Engineer: The target is the heme-degrading monooxygenase HmoA from Streptosporangiales: MIARVWRATAAHPGQYRRVFEEEVLHDLQEVPGFRGAYLLADGPELVTLTLFDSMAAVRRFAGDGYEHEHVTPAARATLLRSDPAVRHYEVLAQADGPGG
The starting antibody Fv, numbered sequentially along each chain, is: VH: EVQLVQSGAEVKKPGASVKVSCKASGYFYINYVSHWVRQAPGQGLEWIGGIILYNGETIYRRKFQGRVTMTADTSTSTVYMELSSLRSEDTAVYYCARVKFNILYYWGQGTLVTVSS VL: DVQVTQSPSSLSASVGDRVTITCRSSQSYLDSDGYTGLSWYLHKPGKAPQLLIYEASLRASGVPDRFSGSGSGTDFTLTISSLQPEDFATYYCMQKKRRPQTFGQGTKVEIK

Structure prediction before any mutation:
């Protein structure tokens, strides 16, 4: 399992959240090997954490240039700045919380 | 869904240039490559090159290097391919294509370019 | 450049036949992450190419399950389990693991 981590800054995180939910989550749900996503905030600081079965699944979402940020013009318009580089981590351990 | 609409057919003389447009409807990711592929009569599909939308960086197949120029206008969601010094061998249907799932998924309807004296 | 070679170049078949087309890469390009950049397209005169299979075996949305792909390394296969009237077309494999992206020569499937 691969964790894809991207960082950005928004004056109004709710504006980015709306675009993320309307565009990016829709696309992610279509990707074979997509496992989950979290949009995290600490004030204006945003982190997206997306989970994939493999690097092949990451490439299905982000293309061959997967190390570069994967944004739409609408999403970029909601941001003050963003990291043009994306970090990818191998998940060495994971656990689900007690039954939902 | 993404739809790609190309400019209309063109007839050109040898030595001229042609510029084909491809407009996308819907949203797109700025790090994706927009591609061009052609098919000459009686031939297979041939990849020409691509352009990265966010920075205009291009990658051309060596065969076309020096004769092809690709540009993008992100404000109108349009990409262009210009092929210069046309020869009769450049007679083909030219397709634009865009990526989904890291593969050429969305295709334009094709633009016939005819090069004849 | 990585070359991909299809066989046969053409074939004649009847509705209901099982059809197998092969694509051979001049180099193995199986990635350490399991990514196989081999796809199959259907192309009819006057129409845009249509993606059938990507990553050797994944079926594109809306493609009937009679189409299947398999293979790894250098040898890949497209299978049509029961040929239908709309399946008479030219089929192309394409590799994109190595730049530049290259298509096979095509396989024309004709009515017998």
């Amino acid at each position: 399992m691969i964790a894809r981590v991207w960082r950005a800054t928004a004056a109004h995180p709710g504006q980015y959240r709306r675009v993320f939910e309307e565009e990016v989550l829709h696309d992610l749900q279509e990707v074979p090997g997509f496992r989950g996503a979290y949009l995290l905030a600490d004030g204006p600081e945003l982190v997206t954490l997306t989970l994939f079965d493999s690097m092949a699944a990451v490439r299905r979402f982000a293309g061959d240039g997967y190390e570069h940020e994967h944004v739409t013009p609408a999403a970029r318009a909601t941001l003050l700045r963003s990291d043009p580089a994306v970090r990818h981590y191998e998940v060495l351990a994971q656990a689900d919380g007690p039954g939902g | 869904e993404v739809q790609l609409v190309q400019s209309g057919a063109e007839v050109k003389k040898p030595g001229a240039s042609v510029k084909v447009s491809c407009k996308a409807s819907g949203y797109f990711y700025i790090n994706y490559v927009s591609h061009w592929v052609r098919q000459a009569p009686g031939q297979g599909l041939e990849w020409i090159g691509g352009i990265i939308l966010y920075n205009g960086e291009t990658i051309y197949r060596r065969k076309f290097q020096g004769r092809v120029t690709m540009t993008a206008d992100t404000s109108t969601s349009t990409v262009y391919m210009e092929l210069s010094s046309l020869r009769s061998e450049d007679t083909a249907v030219y397709y634009c294509a865009r990526v989904k799932f890291n593969i050429l998924y969305y295709w334009g309807q094709g633009t016939l370019v005819t090069v004849s004296s | 450049d990585v070359q991909v070679t299809q066989s046969p170049s053409s074939l004649s078949a009847s509705v209901g036949d099982r059809v197998t087309i092969t694509c051979r890469s001049s180099q193995s390009y199986l990635d350490s992450d399991g990514y196989t950049g081999l796809s199959w397209y259907l192309h009819k005169p006057g129409k845009a190419p249509q993606l059938l299979i990507y990553e050797a075996s994944l079926r594109a949305s809306g493609v009937p399950d009679r189409f299947s792909g398999s293979g790894s390394g250098t040898d890949f296969t497209l299978t049509i389990s029961s040929l239908q009237p709309e399946d008479f077309a030219t089929y192309y494999c394409m590799q994109k693991k190595r730049r530049p992206q290259t298509f096979g020569q095509g396989t024309k499937v004709e009515i017998k």

Analyst: The structures and binding effects are all predictions and may be mistaken.

Engineer: Heavy-chain Asn102 rests against target Arg59 and Gly63 and hydrogen-bonds to Asp64. With the N102S variant, is the binder predicted to become less sticky?

Analyst: No, it is predicted to be about equally sticky, so the starting design remains our template. The pose shifts, but serine still reaches target Arg59 and bonds to Asp64, suggesting that a small polar side chain suffices.

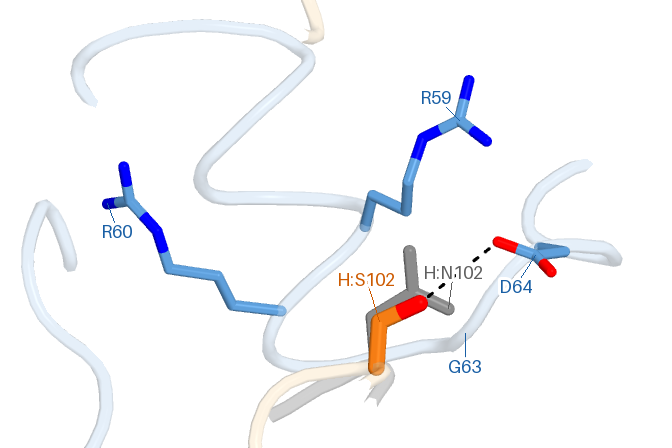
Heavy-chain N102S, with the old side chain gray, the new one orange, and target Arg59, Arg60, Gly63 and Asp64 blue. Throughout, dashed lines are the polar contacts of just the one model drawn; the text counts only contacts that most of the models share.

Engineer: Light-chain Leu58 only grazes target Arg60. Is this binder improved by L58F?

Analyst: It appears not; predicted binding hardly changes, and leucine stays. The ring lies against target Pro32 and Arg60, but that extra contact seems to add little.

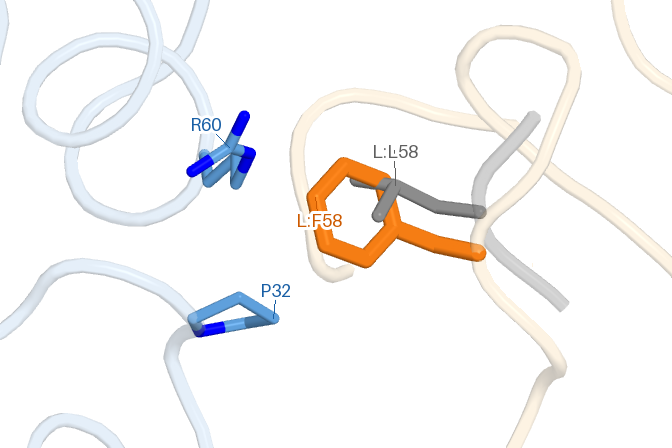
Light-chain L58F with target Pro32 and Arg60.

Engineer: Heavy-chain Tyr29 hydrogen-bonds to target Asp27 and lies along His70, Val71 and Thr72, while heavy-chain Asn102 bonds to target Asp64. Does Y29H/N102E impair predicted binding?

Analyst: Yes, predicted binding is impaired, so the template stands. No reliable pose emerges to explain why. A smaller ring at 29 or an acid near target Asp64 could be responsible.

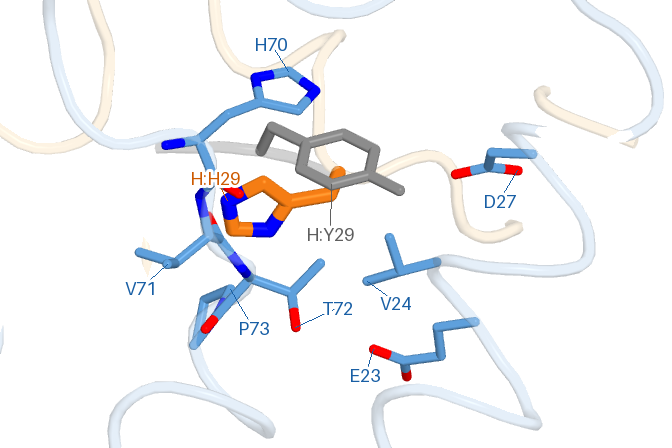
Heavy-chain Y29H, overlaid on the template's pose, with target Glu23, Asp27, His70, Val71 and Thr72.

Engineer: Heavy-chain Phe101 covers target Glu30, Val31 and Pro32, and light-chain Glu55 forms a salt bridge with target Arg60. Can I order F101H/E55Q without worrying about losing binding?

Analyst: No, binding is expected to drop, so neither is kept. Histidine bonds to the backbone of target Glu30 but loses Pro32, and glutamine replaces the salt bridge with a hydrogen bond. Either reduced nonpolar contact or the missing charge could matter.

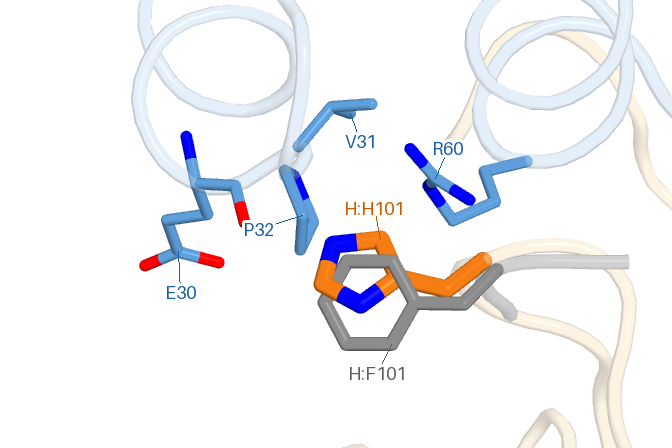
Heavy-chain F101H with target Glu30, Val31, Pro32 and Arg60.

Engineer: Heavy-chain Ile30 touches target Val71 and Pro73, with a backbone hydrogen bond to Val71. Is I30L harmful or helpful?

Analyst: Helpful, by the prediction, and it enters the template. Leucine keeps the backbone bond and now meets target Pro73 and Arg76, while heavy-chain Tyr27 gains a bond to the backbone of target Glu23. Branching farther from the backbone may fit this surface better.

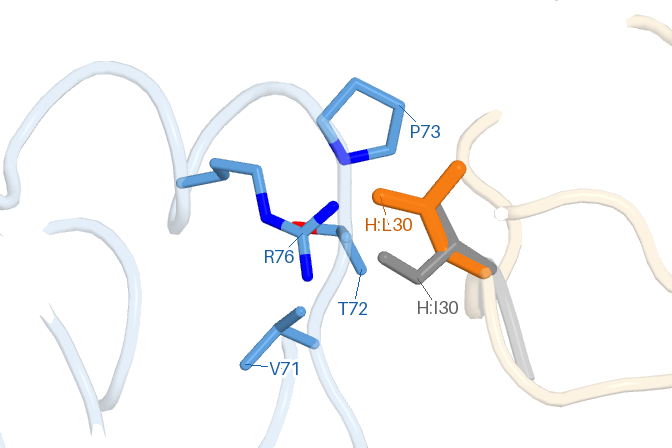
Heavy-chain I30L with target Val71, Thr72, Pro73 and Arg76.

Engineer: Light-chain Tyr35 leans on target Arg59, and light-chain Leu58 brushes target Arg60. Would swapping the template for the Y35R/L58I variant improve our hit?

Analyst: No, it is a predicted setback. The new arginine finds no stable contact, while isoleucine brushes target Arg60 much as leucine does. The likelier culprit is trading an aromatic partner of target Arg59 for a like charge, though neither substitution is isolated.

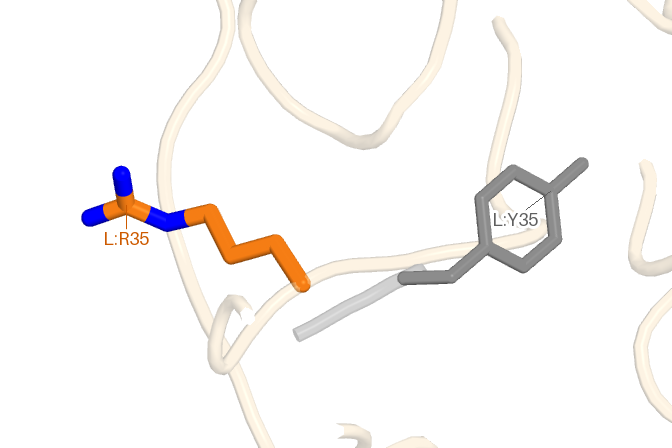
Light-chain Y35R, with the template overlaid on the new pose and no target residue near enough to draw.

Engineer: Heavy-chain Asn102 contacts target Arg59, Gly63 and Asp64. With N102D, is the binder predicted to become less sticky?

Analyst: Yes, less sticky in the prediction, so asparagine stays. Aspartate gains a salt bridge to target Arg59, and light-chain Arg99 gains one to target Asp64. But the new acid also sits close to that same Asp64, and repulsion plausibly outweighs both gains.

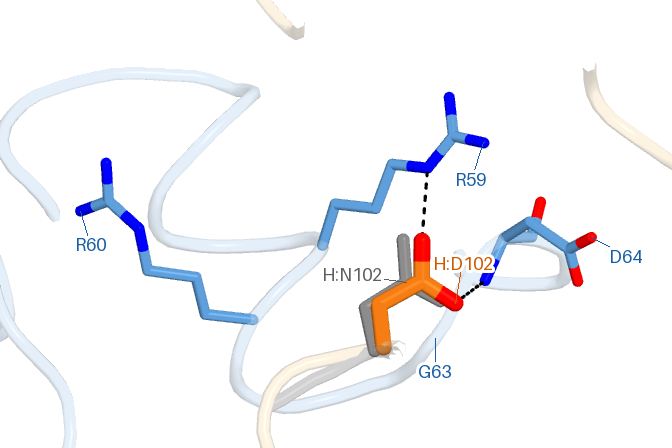
Heavy-chain N102D with target Arg59, Arg60, Gly63 and Asp64.

Engineer: Heavy-chain Leu30 contacts target Val71, Pro73 and Arg76, and light-chain Lys96 forms a salt bridge with target Asp64. Is the binder improved by L30Q/K96Y?

Analyst: It appears so; predicted binding improves, and this becomes the template. Yet glutamine has no lasting contact, and tyrosine only skims target Asp64. The pose shifts, bringing heavy-chain Tyr54 onto target Pro73 and heavy-chain Phe101 onto target Pro32 and Arg60, while heavy-chain Tyr27 loses hydrogen bonds. That repositioning may explain the gain, but neither substitution can be credited alone.

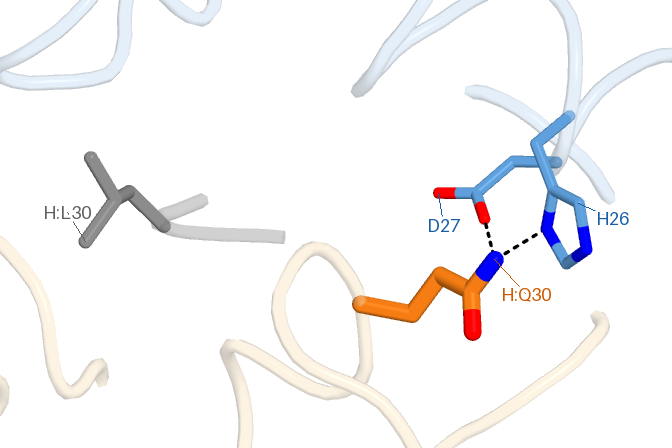
Heavy-chain L30Q, with the earlier binder overlaid on the new pose, and target His26 and Asp27.

Engineer: Heavy-chain Phe101 now sits against target Glu30, Val31, Pro32 and Arg60, and light-chain Leu58 just reaches that arginine. Does F101W/L58I impair predicted binding?

Analyst: Yes, predicted binding suffers, and both are left out. Tryptophan touches the same residues and isoleucine stays peripheral, but light-chain Glu55 no longer presses against target Arg60. The larger ring may crowd this patch.

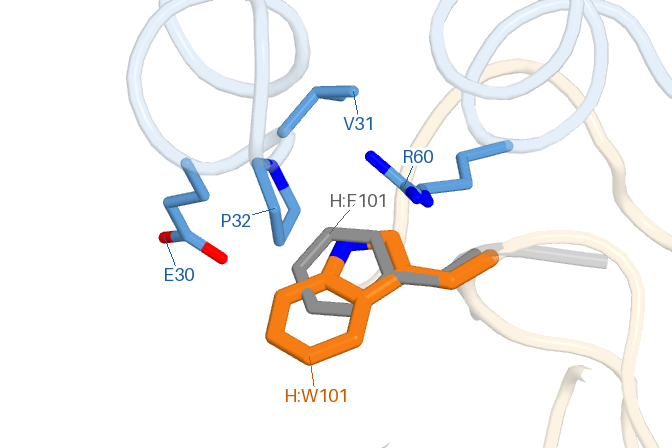
Heavy-chain F101W with target Glu30, Val31, Pro32 and Arg60.

Engineer: Heavy-chain Tyr54 rests on target His70 and Pro73. Can I order Y54W without worrying about losing binding?

Analyst: Yes, binding is expected to hold steady, though the template keeps tyrosine. Tryptophan retains target His70 and gives up Pro73, so this position seems to tolerate either ring.

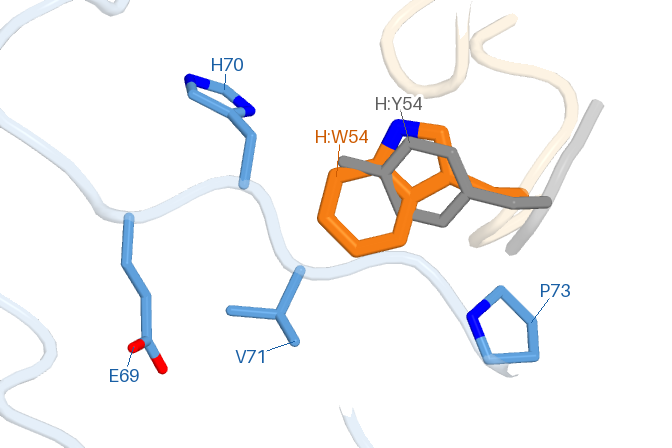
Heavy-chain Y54W with target Glu69, His70, Val71 and Pro73.

Engineer: Take that tyrosine together with heavy-chain Phe101, which spans target Glu30 to Pro32 and Arg60. Is Y54W/F101H harmful or helpful?

Analyst: Harmful, as modelled, so the template is unchanged. Tryptophan holds only target Pro73. Histidine bonds to the backbone of target Glu30 but again loses Pro32, and the salt bridge from light-chain Asp33 to target Arg59 disappears. Since Y54W alone is neutral, F101H is the likelier cause, perhaps because the patch prefers a nonpolar ring.

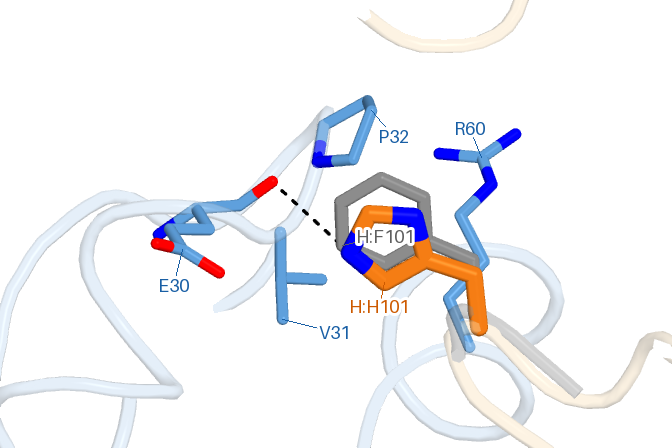
Heavy-chain F101H with target Glu30, Val31, Pro32 and Arg60.

Engineer: Heavy-chain Gln30 has no consistent partner, and heavy-chain Tyr32 touches target Thr72. Would swapping the template for Q30L/Y32D improve our hit?

Analyst: Yes, it is a predicted improvement, and both carry forward. Leucine now settles against target Glu23, Val24 and His70, a different patch from before, and its backbone bonds to target Asp27. The new aspartate makes no persistent contact. Leucine's packing is a plausible reason, but removing the tyrosine may also help the loop settle.

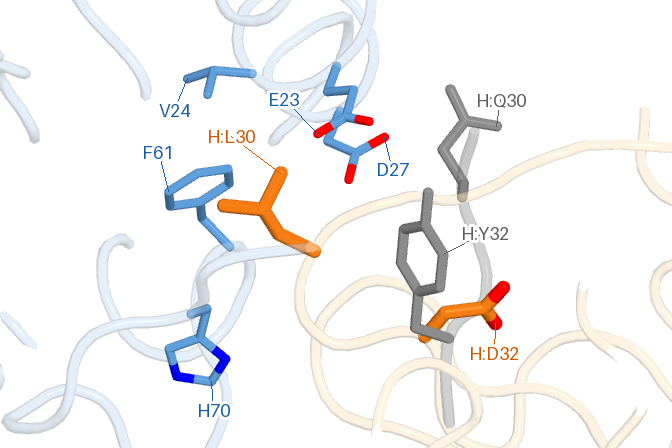
Heavy-chain Q30L/Y32D, with the earlier binder overlaid on the new pose, and target Glu23, Val24, Asp27, Phe61 and His70.

Engineer: Heavy-chain Phe28 grazes target Asp27, and heavy-chain Ser34 has no regular contact with the target. With F28H/S34M, is the binder predicted to become less sticky?

Analyst: No, it is computed to be about as sticky, and the template stays. Histidine makes only glancing contacts, and methionine none that last. Heavy-chain Tyr29 gains contacts with target Asp27, His70 and Val71 as heavy-chain Leu30 loses much of its hold, so the changes may cancel.

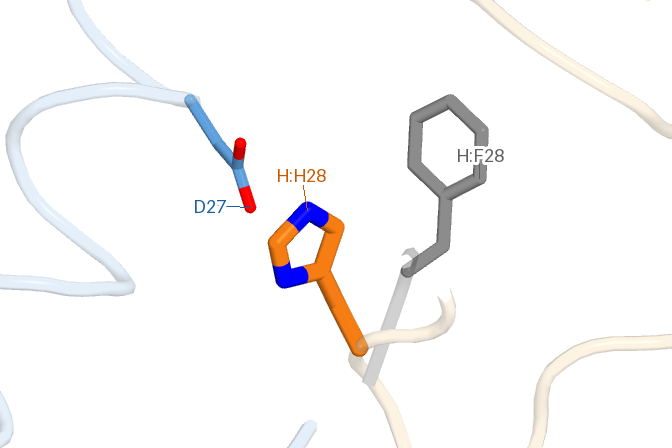
Heavy-chain F28H, with the template overlaid on the new pose, and target Asp27.

Engineer: Heavy-chain Asn31 lightly touches target Phe61, Ala62, Gly63 and His70. Is the binder improved by N31D?

Analyst: It appears not; predicted binding worsens, so asparagine remains. Aspartate hydrogen-bonds to target His70, but heavy-chain Leu30 comes away from target Val24 and His70. An added negative charge near target Asp27 may unsettle the loop.

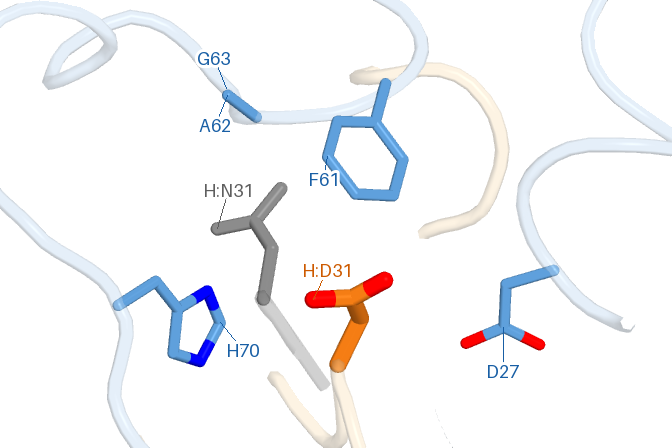
Heavy-chain N31D with target Asp27, Phe61, Ala62, Gly63 and His70.

Engineer: Back at heavy-chain Phe28, with its faint contact to target Asp27, does F28R impair predicted binding?

Analyst: No; predicted binding is left intact, with no gain to carry forward. Arginine only skirts target Glu22, Glu23, His26 and Asp27, and heavy-chain Leu30 loses target Val24. No salt bridge forms, which may be why the complementary charge brings no benefit.

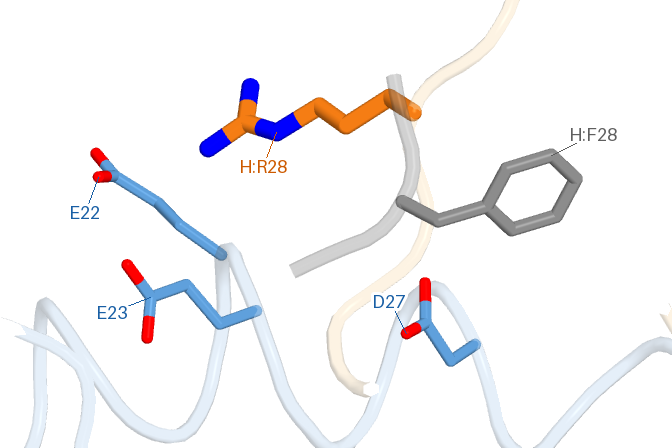
Heavy-chain F28R with target Glu22, Glu23 and Asp27.

Engineer: Heavy-chain Asn102 now sits on target Gly63 and hydrogen-bonds to Asp64. Can I order N102Y without worrying about losing binding?

Analyst: No, binding is predicted to drop sharply. Tyrosine keeps both partners, but the pose shifts. Heavy-chain Leu30 loses target Val24, Asp27 and His70, although heavy-chain Tyr27 gains target Glu23 and Asp27. The bulky ring probably fits only by displacing the binder.

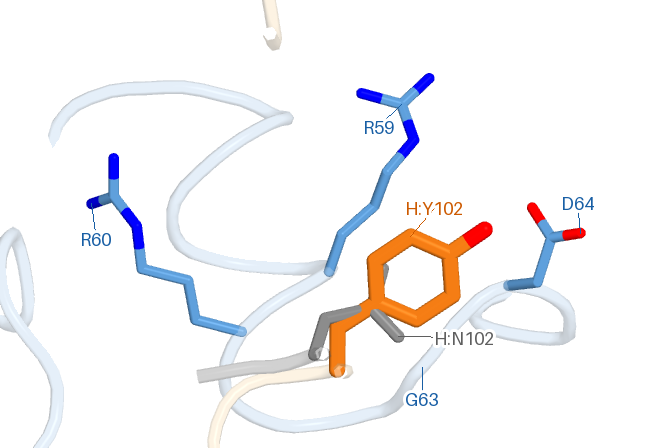
Heavy-chain N102Y with target Arg59, Arg60, Gly63 and Asp64.

Engineer: Which design comes out best overall?

Analyst: The template carrying heavy-chain I30L/Y32D and light-chain K96Y. Its predicted binding is far better than the start's, and its interface is modelled with confidence. Its sequence is: VH: EVQLVQSGAEVKKPGASVKVSCKASGYFYLNDVSHWVRQAPGQGLEWIGGIILYNGETIYRRKFQGRVTMTADTSTSTVYMELSSLRSEDTAVYYCARVKFNILYYWGQGTLVTVSS VL: DVQVTQSPSSLSASVGDRVTITCRSSQSYLDSDGYTGLSWYLHKPGKAPQLLIYEASLRASGVPDRFSGSGSGTDFTLTISSLQPEDFATYYCMQYKRRPQTFGQGTKVEIK

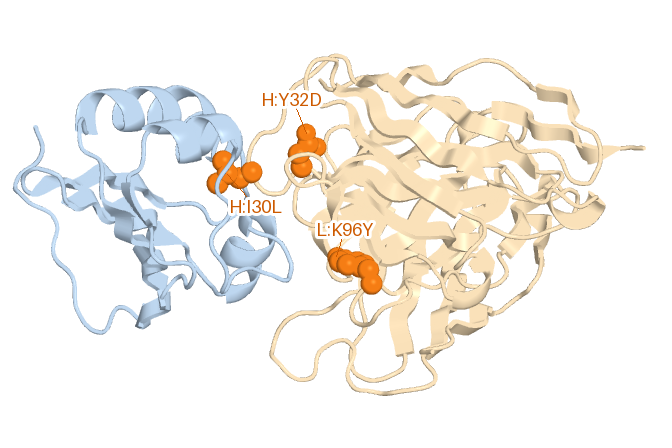
The whole final complex, with the target pale blue, the binder pale orange and side chains that differ from the start as orange spheres.

Engineer: What does this target want from a binder?

Analyst: On the heavy chain, the predictions favor phenylalanine at 101, against target Val31, Pro32 and Arg60, and a small, neutral, polar residue at 102, bonding to target Asp64. They favor heavy-chain Tyr29 and Leu30 along the target helix from Glu23 to Asp27, and an aromatic ring at heavy-chain 54 near target His70 and Pro73.

Salt bridges flank this packing: heavy-chain Lys100 with target Glu30, light-chain Asp33 with target Arg59, and light-chain Glu55 with target Arg60. Light-chain Tyr35 adds an aromatic face for target Arg59. Heavy-chain 28 and light-chain 58 look more permissive.

The predictions argue against acids at heavy-chain 31 or 102, and most strongly against a bulky ring at 102. Histidine or tryptophan at heavy-chain 101 and arginine at light-chain 35 also look unfavorable, though that evidence comes only from paired substitutions.